# Side-chain changes in an antibody Fv against 4a-hydroxytetrahydrobiopterin dehydratase

The target was 4a-hydroxytetrahydrobiopterin dehydratase from Acidobacteriota.

Target sequence: MTWIEKDNALEREIRTPDFLSAFNLVSRLVAPAEALNHHPDVAFGWGYVRIRLTTHDAGGLTDKDRTLAARIDEAIKPFAG

Starting Fv, numbered sequentially along each chain: VH: EVQLQQSGPVLVKPGASVKISCKASGYTELVYTDHWVRQSNGKSLEWIGRILNLFSITSYKHNFKDKASLTVDKSSSTAYMELHSLTSEDSAVYYCARNNLTYWGQGTTLTVSS VL: QAVVTQESALTTSPGETVTLTCRSSTGDPEALRKINWVQEKPDHLFTGLIAGAIFRAPGVPARFSGSLIGDKAALTITGAQTEDEAIYFCALPTPTSTVFGGGTKLTVL

Co-folded model of the target and the binder:
Amino acid sequence: MTWIEKDNALEREIRTPDFLSAFNLVSRLVAPAEALNHHPDVAFGWGYVRIRLTTHDAGGLTDKDRTLAARIDEAIKPFAG
Amino acid sequence: EVQLQQSGPVLVKPGASVKISCKASGYTELVYTDHWVRQSNGKSLEWIGRILNLFSITSYKHNFKDKASLTVDKSSSTAYMELHSLTSEDSAVYYCARNNLTYWGQGTTLTVSS
Amino acid sequence: QAVVTQESALTTSPGETVTLTCRSSTGDPEALRKINWVQEKPDHLFTGLIAGAIFRAPGVPARFSGSLIGDKAALTITGAQTEDEAIYFCALPTPTSTVFGGGTKLTVL
């Protein structure tokens, strides 16, 4: 469960067993993003979800990104095993 | 804990129809697939069909498409399988299972006896 | 249609590592990546063990692992326990169906 800091963003990839699991993982991001009013960029497909956190107004990372990363980690625990 | 609870055993005469239920609890994901599988006396498992709760999309094994009808009630997280025109060859234990066959119901014994 | 083949029976001892295999008649590598493993214990108790060839289901002991070896899917039990005595099925999803293997009876002596 490791976020990688790259190009002024936090990035994480989670492997999943199929597309249904990937979609369900993405759906778990909605609650923390709405609660913090801070939203990730997300790509997903069969067997993967990729999440990217950055603060566009700041041109890079802020404490909002780190806070959201921690909340996302809690929300996706069932998928990250 | 995710649990799938099936309806109880059924004894019917040939030609009857039955409806078996499978109620899930502890499962919180938005989208899921429920599979139905049967096991006859000492035989391997035989897949019947599946239903995706989103838009109730069904797929059936060819020999079951006129035998089984799958539905889901999203509000109660309950899947149903109706079996039609039963014969003694349909006597088996019937199971529901979720997603990648991860969670299983306890089974429903169907006995078709003349 | 695809046929899924498993060993009919295997015997192991507590603490040993045992590997069960699952082979599809089509030999399609993409299909093998979708294989699911299921355990049947006495009194028809079914539990999903492995999803998508390699993903351990929630709550499944870490001694169970799934892998792909050549043209086969494999279920490995590292440090088998007496309660692992069961029948193990592999299941192959296809576009129109799911095909089960005949099951492997694992005896732990």

All structures and binding outcomes here were computed, not measured.

## Mutant 1: heavy Y32N, light G52R and F55I

Heavy Tyr32 grazed target Leu20, light Gly52 grazed target Pro17, and light Phe55 lay across target Arg15, Thr16 and Pro17. The mutant was far less likely to bind, by the model, so the starting Fv remained the working design. It could not be placed reliably on the target, leaving no contacts to explain the loss.

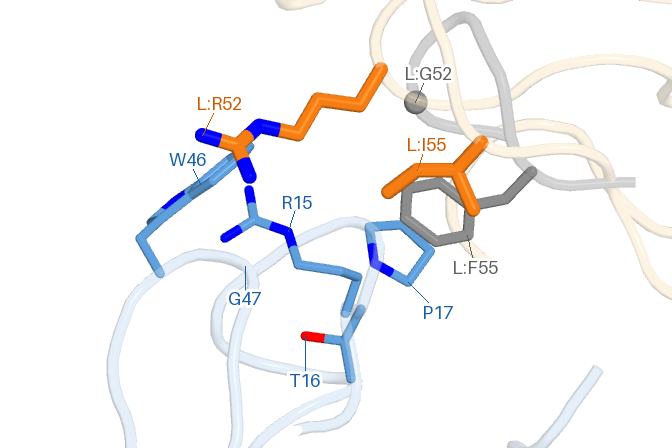
Light F55I and G52R near target Arg15, Thr16, Pro17 and Trp46, with old side chains gray, new ones orange and target residues blue. Only one of the repeated predictions is pictured each time, with dashes for its possible hydrogen bonds; only those that persist from model to model count as bonds in the text.

## Mutant 2: heavy E29S

Heavy Glu29, in CDR-H1, rested against target Asn24 and Phe79 and formed a salt bridge with target Arg28. Predicted binding was essentially unchanged, and the change was not kept. Serine retained only the Asn24 contact. The salt bridge may have contributed little, as often happens when charges must shed water to pair.

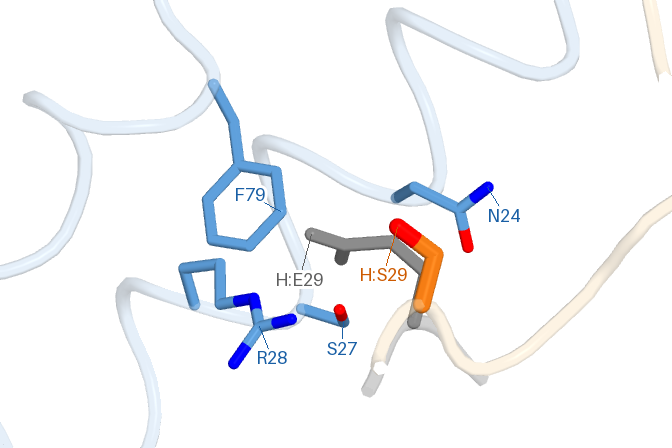
Heavy E29S beside target Asn24, Ser27, Arg28 and Phe79.

## Mutant 3: heavy V31A

Heavy Val31, also in CDR-H1, sat against target Leu20 and Phe23, with its backbone hydrogen-bonded to target Asn24. The mutant was predicted to bind much more tightly and became the working design.

Alanine preserved all those contacts, while heavy Leu30 now reached target Ser27 and heavy Leu54 reached target Phe23. Valine had probably been too bulky, and trimming it let the neighboring side chains settle against the target helix.

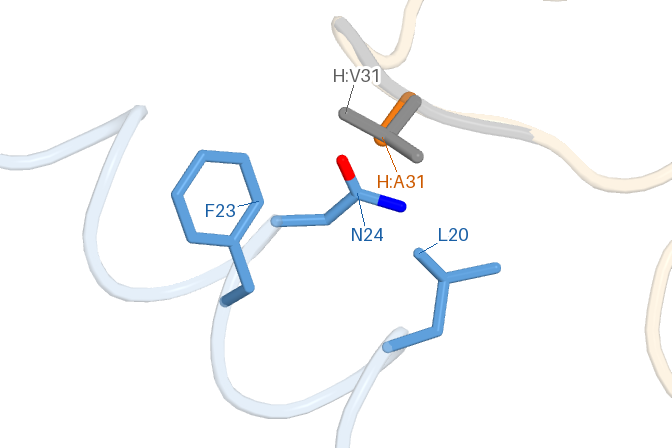
Heavy V31A beside target Leu20, Phe23 and Asn24.

## Mutant 4: heavy E29S

Serine was tried again, now alongside heavy Ala31, where heavy Glu29 still contacted target Asn24, Arg28 and Phe79. The result was about level by the score, and glutamate stayed. Again only the Asn24 contact survived, suggesting that the others were dispensable in this background too.

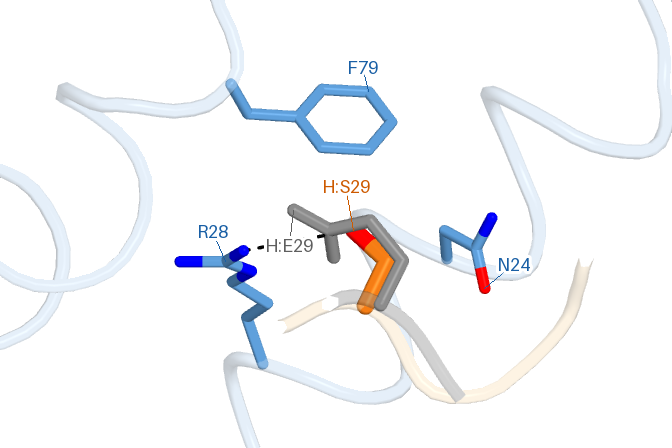
Heavy E29S with target Asn24, Arg28 and Phe79.

## Mutant 5: heavy Y32L

Heavy Tyr32 in CDR-H1 made only glancing contact with target Leu20. With leucine there, predicted binding was reduced, and tyrosine was retained. Leucine touched Leu20 just as lightly, so the contacts did not explain the drop. Tyrosine may have helped support the loop's shape.

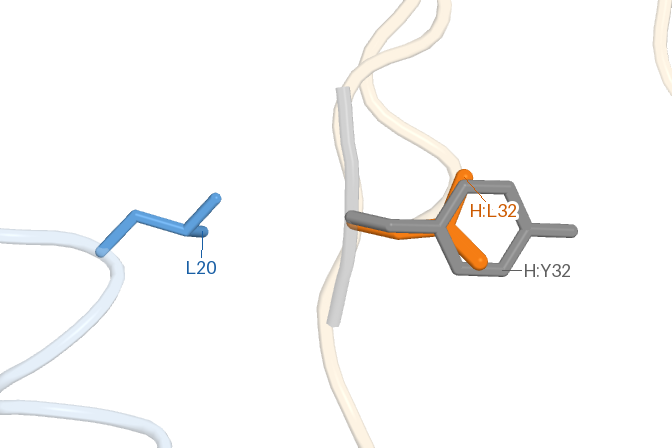
Heavy Y32L near target Leu20.

## Mutant 6: heavy E29T

Threonine replaced heavy Glu29, the partner of target Asn24, Arg28 and Phe79. The modelled interface deteriorated, and the change was dropped.

Like serine, threonine contacted only Asn24, but this time neighboring heavy Thr28 also lost its hydrogen bond to target Arg28. Since serine had given up the salt bridge harmlessly, the likelier problem was threonine's branching close to the backbone, which could have disturbed the loop.

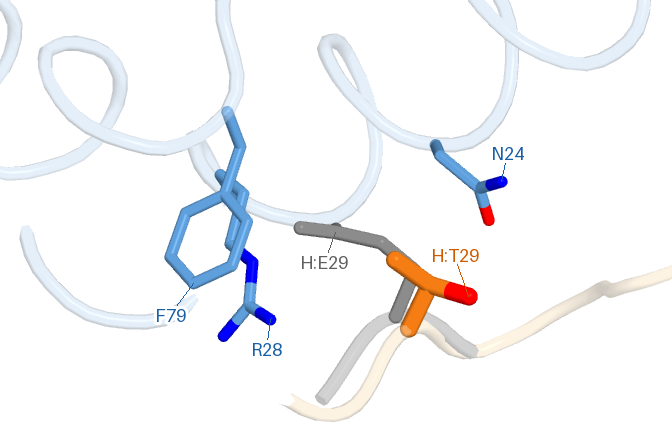
Heavy E29T with target Asn24, Arg28 and Phe79.

## Mutant 7: heavy E29S and T33I, light K34R

Heavy Glu29 engaged target Asn24, Arg28 and Phe79, heavy Thr33 brushed target Leu20, and light Lys34 in CDR-L1 leaned on target Trp46. This combination was about as likely to bind, by the model, and was not adopted.

Heavy Ser29 kept Asn24, and light Arg34 kept Trp46. Heavy Ile33 and Asn99 now pressed against Leu20, but heavy Ala31 lost it, suggesting an exchange of contacts with no net gain.

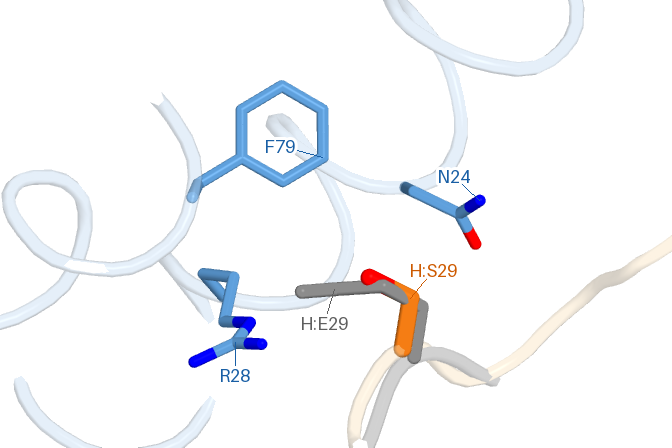
Heavy E29S near target Asn24, Arg28 and Phe79.

## Mutant 8: heavy Y27F, L52A and L54D

Heavy Tyr27 skimmed target Asn24. In CDR-H2, heavy Leu52 skimmed target Leu20 and heavy Leu54 rested on target Phe23. The mutant was far inferior by the score and was discarded.

None of the new residues held a stable target contact. Heavy Glu29 also lost target Arg28 and Phe79, and heavy Ala31 lost Leu20. Placing a charged aspartate beside a hydrophobic ring was a plausible cause, although this mutant could not separate the changes.

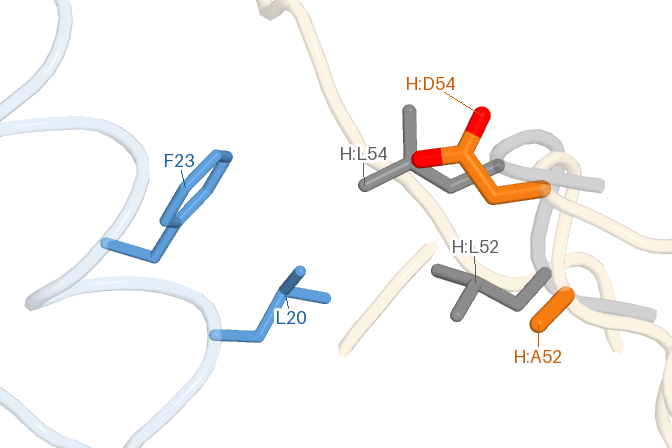
Heavy L54D and L52A near target Leu20 and Phe23.

## Mutant 9: heavy L54R

Here heavy Leu54, lying against target Phe23, was changed alone. Predicted binding was sharply reduced, so leucine stayed.

Arginine found no lasting partner on the target. Heavy Leu30 lost its backbone hydrogen bond to target Asn24, and heavy Ala31 came away from target Leu20. Both charged replacements had now accompanied large losses, suggesting that a hydrophobic contact here helped seat CDR-H1 as well.

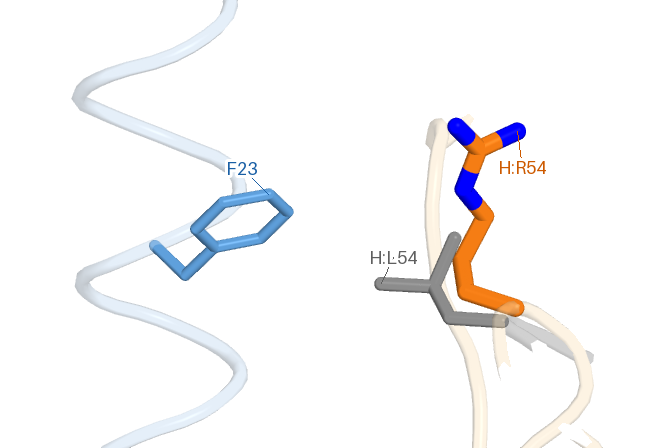
Heavy L54R near target Phe23.

## Mutant 10: heavy Y32I

Isoleucine replaced heavy Tyr32 at the edge of target Leu20. The mutant was predicted to bind more weakly and was set aside. Even the faint Leu20 contact disappeared, but leucine had kept it and also fared poorly. Aliphatic side chains may simply have suited this loop position less well.

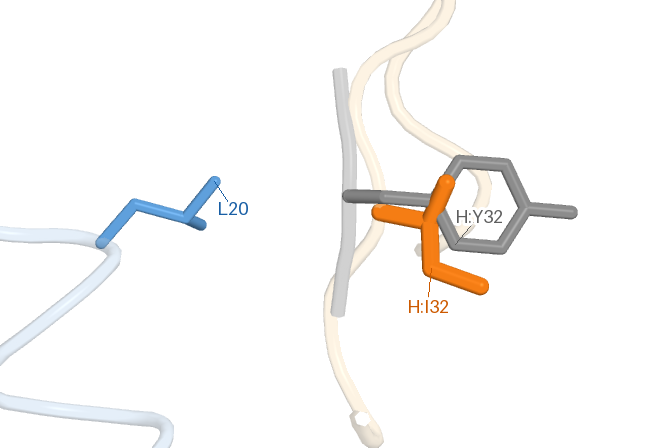
Heavy Y32I near target Leu20.

## Mutant 11: heavy Y32N

The same heavy Tyr32, with its marginal contact to target Leu20, became asparagine. The modelled interface was about as good as before, and the working design was left alone.

Asparagine still brushed Leu20. An aromatic ring was evidently unnecessary, and the position may have preferred a polar group, which tyrosine and asparagine both carry. This also cast suspicion on the light-chain changes in mutant 1, though that background differed.

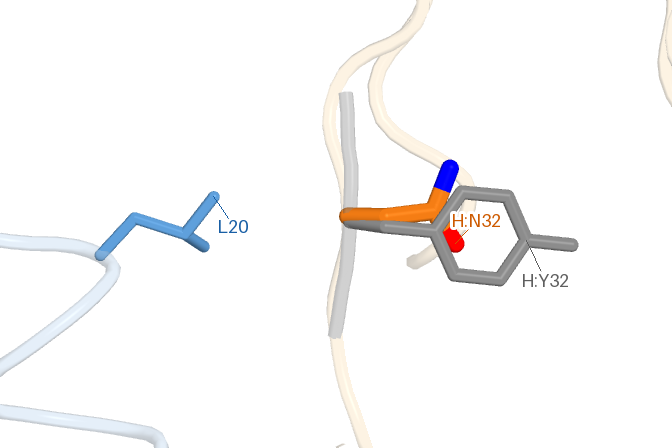
Heavy Y32N near target Leu20.

## Mutant 12: heavy A31N

Heavy Ala31 nestled against target Leu20 and Phe23 and bonded to target Asn24 through its backbone. With asparagine, the Fv was much less likely to bind, by the model, and alanine was kept.

Asparagine maintained those contacts and added a hydrogen bond to Asn24, while heavy Leu52 closed onto Leu20. However, heavy Leu30 lost target Phe23, Ser27 and its backbone bond to Asn24. The larger side chain probably displaced its neighbor, costing more than the new bond repaid. Like valine, it pointed to a shortage of room.

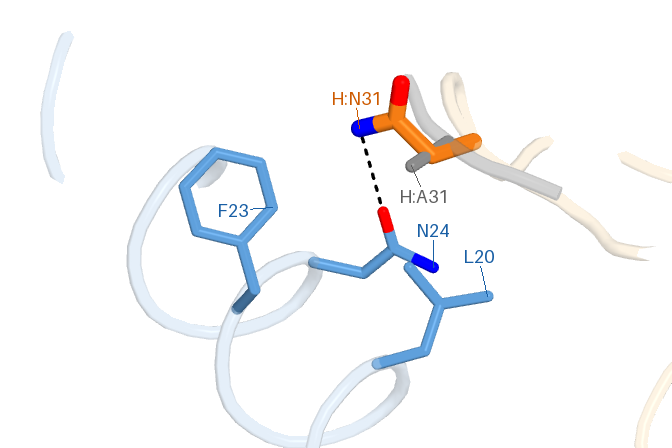
Heavy A31N beside target Leu20, Phe23 and Asn24.

## Mutant 13: heavy E29R and L30P, light G52R

Heavy Glu29 contacted target Asn24, Arg28 and Phe79. Heavy Leu30 lay against target Phe23 and Ser27 with a backbone bond to Asn24, and light Gly52 in CDR-L2 grazed target Pro17. The modelled interface deteriorated severely, and nothing was carried forward.

Heavy Arg29 kept Asn24 and Phe79 without the salt bridge, while heavy Pro30 kept only Ser27. Light Arg52 met Pro17 and formed a salt bridge with target Asp18. Elsewhere, heavy Leu54 lost Phe23, light Lys34 lost target Trp46, and light Ala51 lost Pro17. Proline, which constrains the backbone and lacks an amide hydrogen, was a reasonable suspect, but either arginine could have contributed.

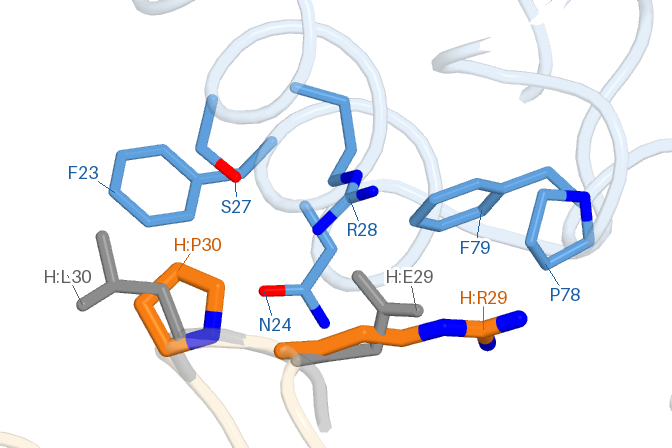
Heavy E29R and L30P with target Phe23, Asn24, Ser27, Arg28 and Phe79.

## Mutant 14: heavy T33L and N100V, light G52V

Heavy Thr33 and light Gly52 lightly touched target Leu20 and Pro17, respectively, while heavy Asn100 in CDR-H3 hydrogen-bonded to target Asp18. Predicted binding was roughly unchanged, so the working design stood.

Heavy Leu33 and light Val52 made fuller contact with their partners, but heavy Val100 merely grazed Asp18. Heavy Ala31 lost Leu20, light Ala51 lost Pro17, and light Phe55 lost target Arg15. The gains and losses apparently cancelled.

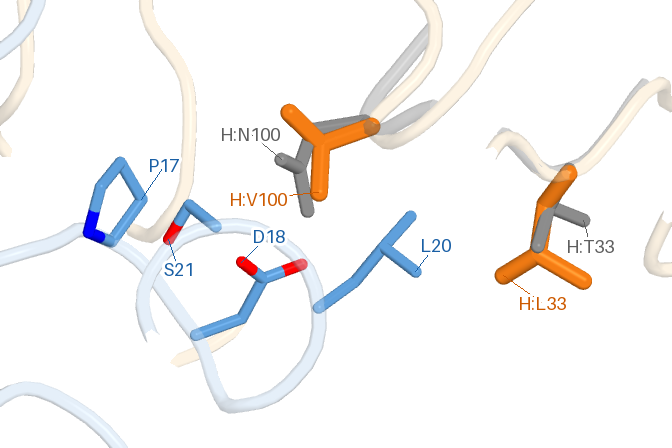
Heavy N100V and T33L with target Pro17, Asp18, Leu20 and Ser21.

## Mutant 15: heavy Y27R

Heavy Tyr27 in CDR-H1 only just reached target Asn24. The arginine mutant was inferior by the score and was not kept.

Its positive charge sat close to target Arg28. Heavy Thr28 lost its hydrogen bond to that residue, and heavy Leu30 lost its backbone bond to Asn24. Repulsion between the arginines probably shifted the loop.

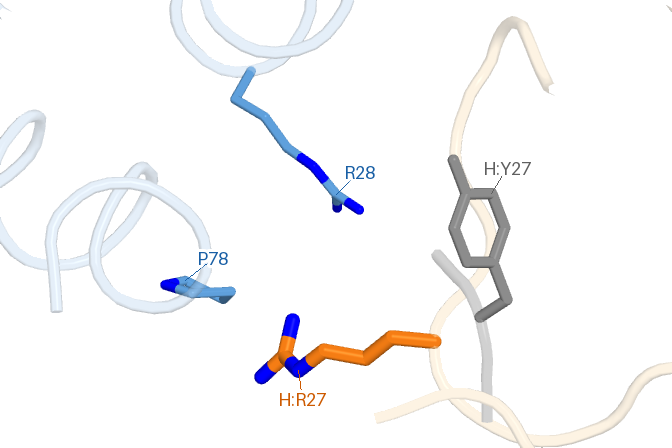
Heavy Y27R near target Arg28 and Pro78, with the old binder overlaid on the new pose.

## Mutant 16: heavy T33V

Heavy Thr33, the CDR-H1 residue skirting target Leu20, became the similarly shaped valine. The mutant was predicted to bind about as tightly, and threonine stayed. The Leu20 contact remained slight, suggesting that the hydroxyl mattered little.

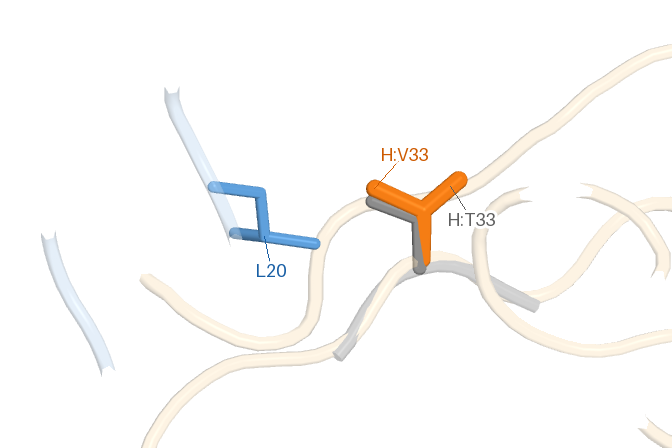
Heavy T33V near target Leu20.

## Mutant 17: heavy Y27F and L30F, light F55L

Heavy Tyr27 brushed target Asn24, and heavy Leu30 engaged target Phe23, Asn24 and Ser27. Light Phe55 in CDR-L2 covered target Arg15, Thr16 and Pro17. Predicted binding was greatly reduced, and the mutant was rejected.

Light Leu55 preserved its contacts, but heavy Phe27 disengaged and heavy Phe30 held only Phe23. Heavy Glu29 lost target Arg28 and Phe79, and heavy Leu54 lost Phe23. New contacts from heavy Leu52 to target Leu20 and heavy Asn100 to Pro17 did not compensate. Crowding by the ring at heavy position 30 was a possible cause, though it was not tested alone.

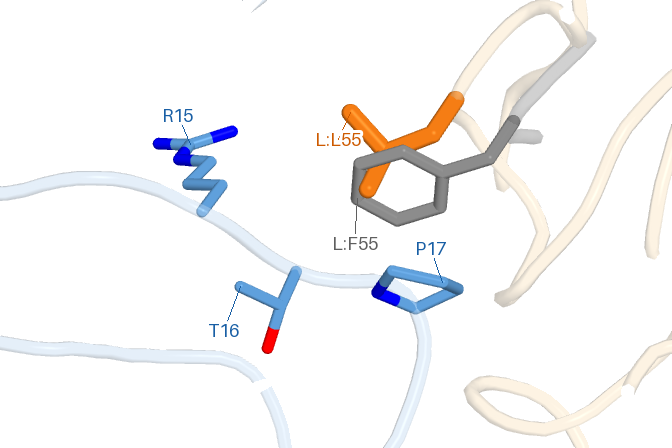
Light F55L beside target Arg15, Thr16 and Pro17.

## Mutant 18: heavy E29S, light K34R and P93D

Heavy Glu29 contacted target Asn24, Arg28 and Phe79, light Lys34 rested on target Trp46, and light Pro93 in CDR-L3 had no consistent target contact. The mutant was superior by the score and became the working design.

Heavy Ser29 kept only Asn24, light Arg34 stayed on Trp46, and light Asp93 gained no stable partner on the target, so the contacts left the gain unexplained. E29S and K34R had also appeared in the neutral mutant 7. That hinted at an indirect effect of P93D, but mutant 7 carried heavy T33I too, so the credit belonged to the combination.

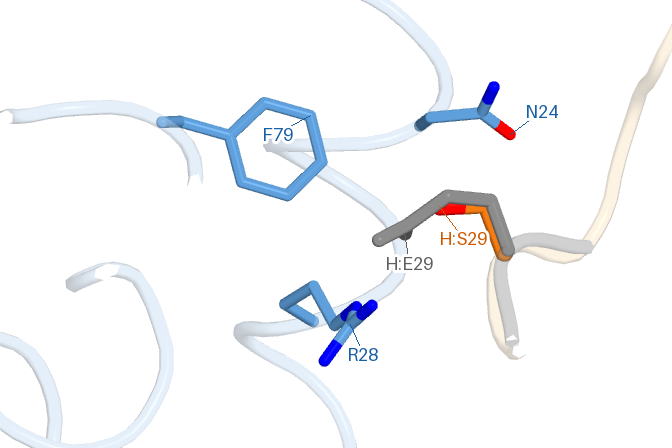
Heavy E29S beside target Asn24, Arg28 and Phe79.

## The final design

Mutant 18 was the best overall, carrying heavy E29S and V31A with light K34R and P93D. It was predicted to bind much more tightly than the starting Fv, and its interface was modelled with confidence.

Final sequence: VH: EVQLQQSGPVLVKPGASVKISCKASGYTSLAYTDHWVRQSNGKSLEWIGRILNLFSITSYKHNFKDKASLTVDKSSSTAYMELHSLTSEDSAVYYCARNNLTYWGQGTTLTVSS VL: QAVVTQESALTTSPGETVTLTCRSSTGDPEALRRINWVQEKPDHLFTGLIAGAIFRAPGVPARFSGSLIGDKAALTITGAQTEDEAIYFCALDTPTSTVFGGGTKLTVL

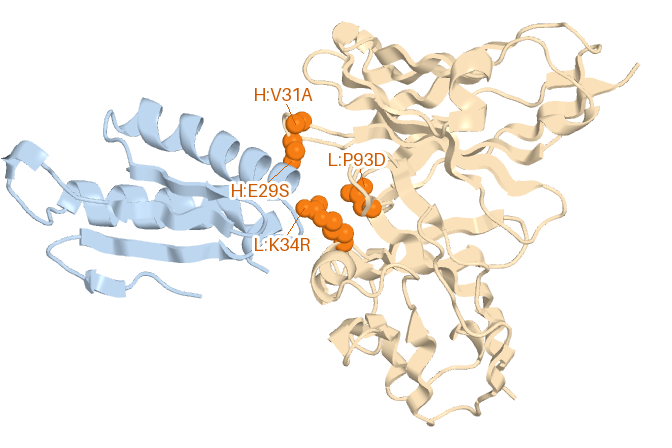
The final complex, with the target pale blue, the binder pale orange and the side chains that differ from the start as orange spheres.

## What the predictions favored

The predictions favored a close fit against the target helix bearing Leu20, Phe23, Asn24 and Ser27. That meant a small alanine at heavy 31, hydrophobic leucines at heavy 30 and 54 against Phe23, and backbone hydrogen bonds from heavy 30 and 31 to Asn24. Heavy Thr28 and Asn100 supplied hydrogen bonds to target Arg28 and Asp18, respectively. Heavy 29 accepted glutamate or serine, heavy 32 accepted tyrosine or asparagine, and heavy 33 appeared tolerant.

On the light chain, Phe55 covered target Arg15 through Pro17, with Ala51 also on Pro17. Light Arg33 and Arg34 lay against target Trp46, although Arg33 was close to the like charge of Arg15. No light-chain change was tested alone, so these preferences were less certain.

The predictions argued against extra bulk at heavy 31, charge at heavy 54, arginine at heavy 27, threonine at heavy 29, and leucine or isoleucine at heavy 32. Added contacts never made up for dislodging heavy Leu30 from its backbone bond to target Asn24.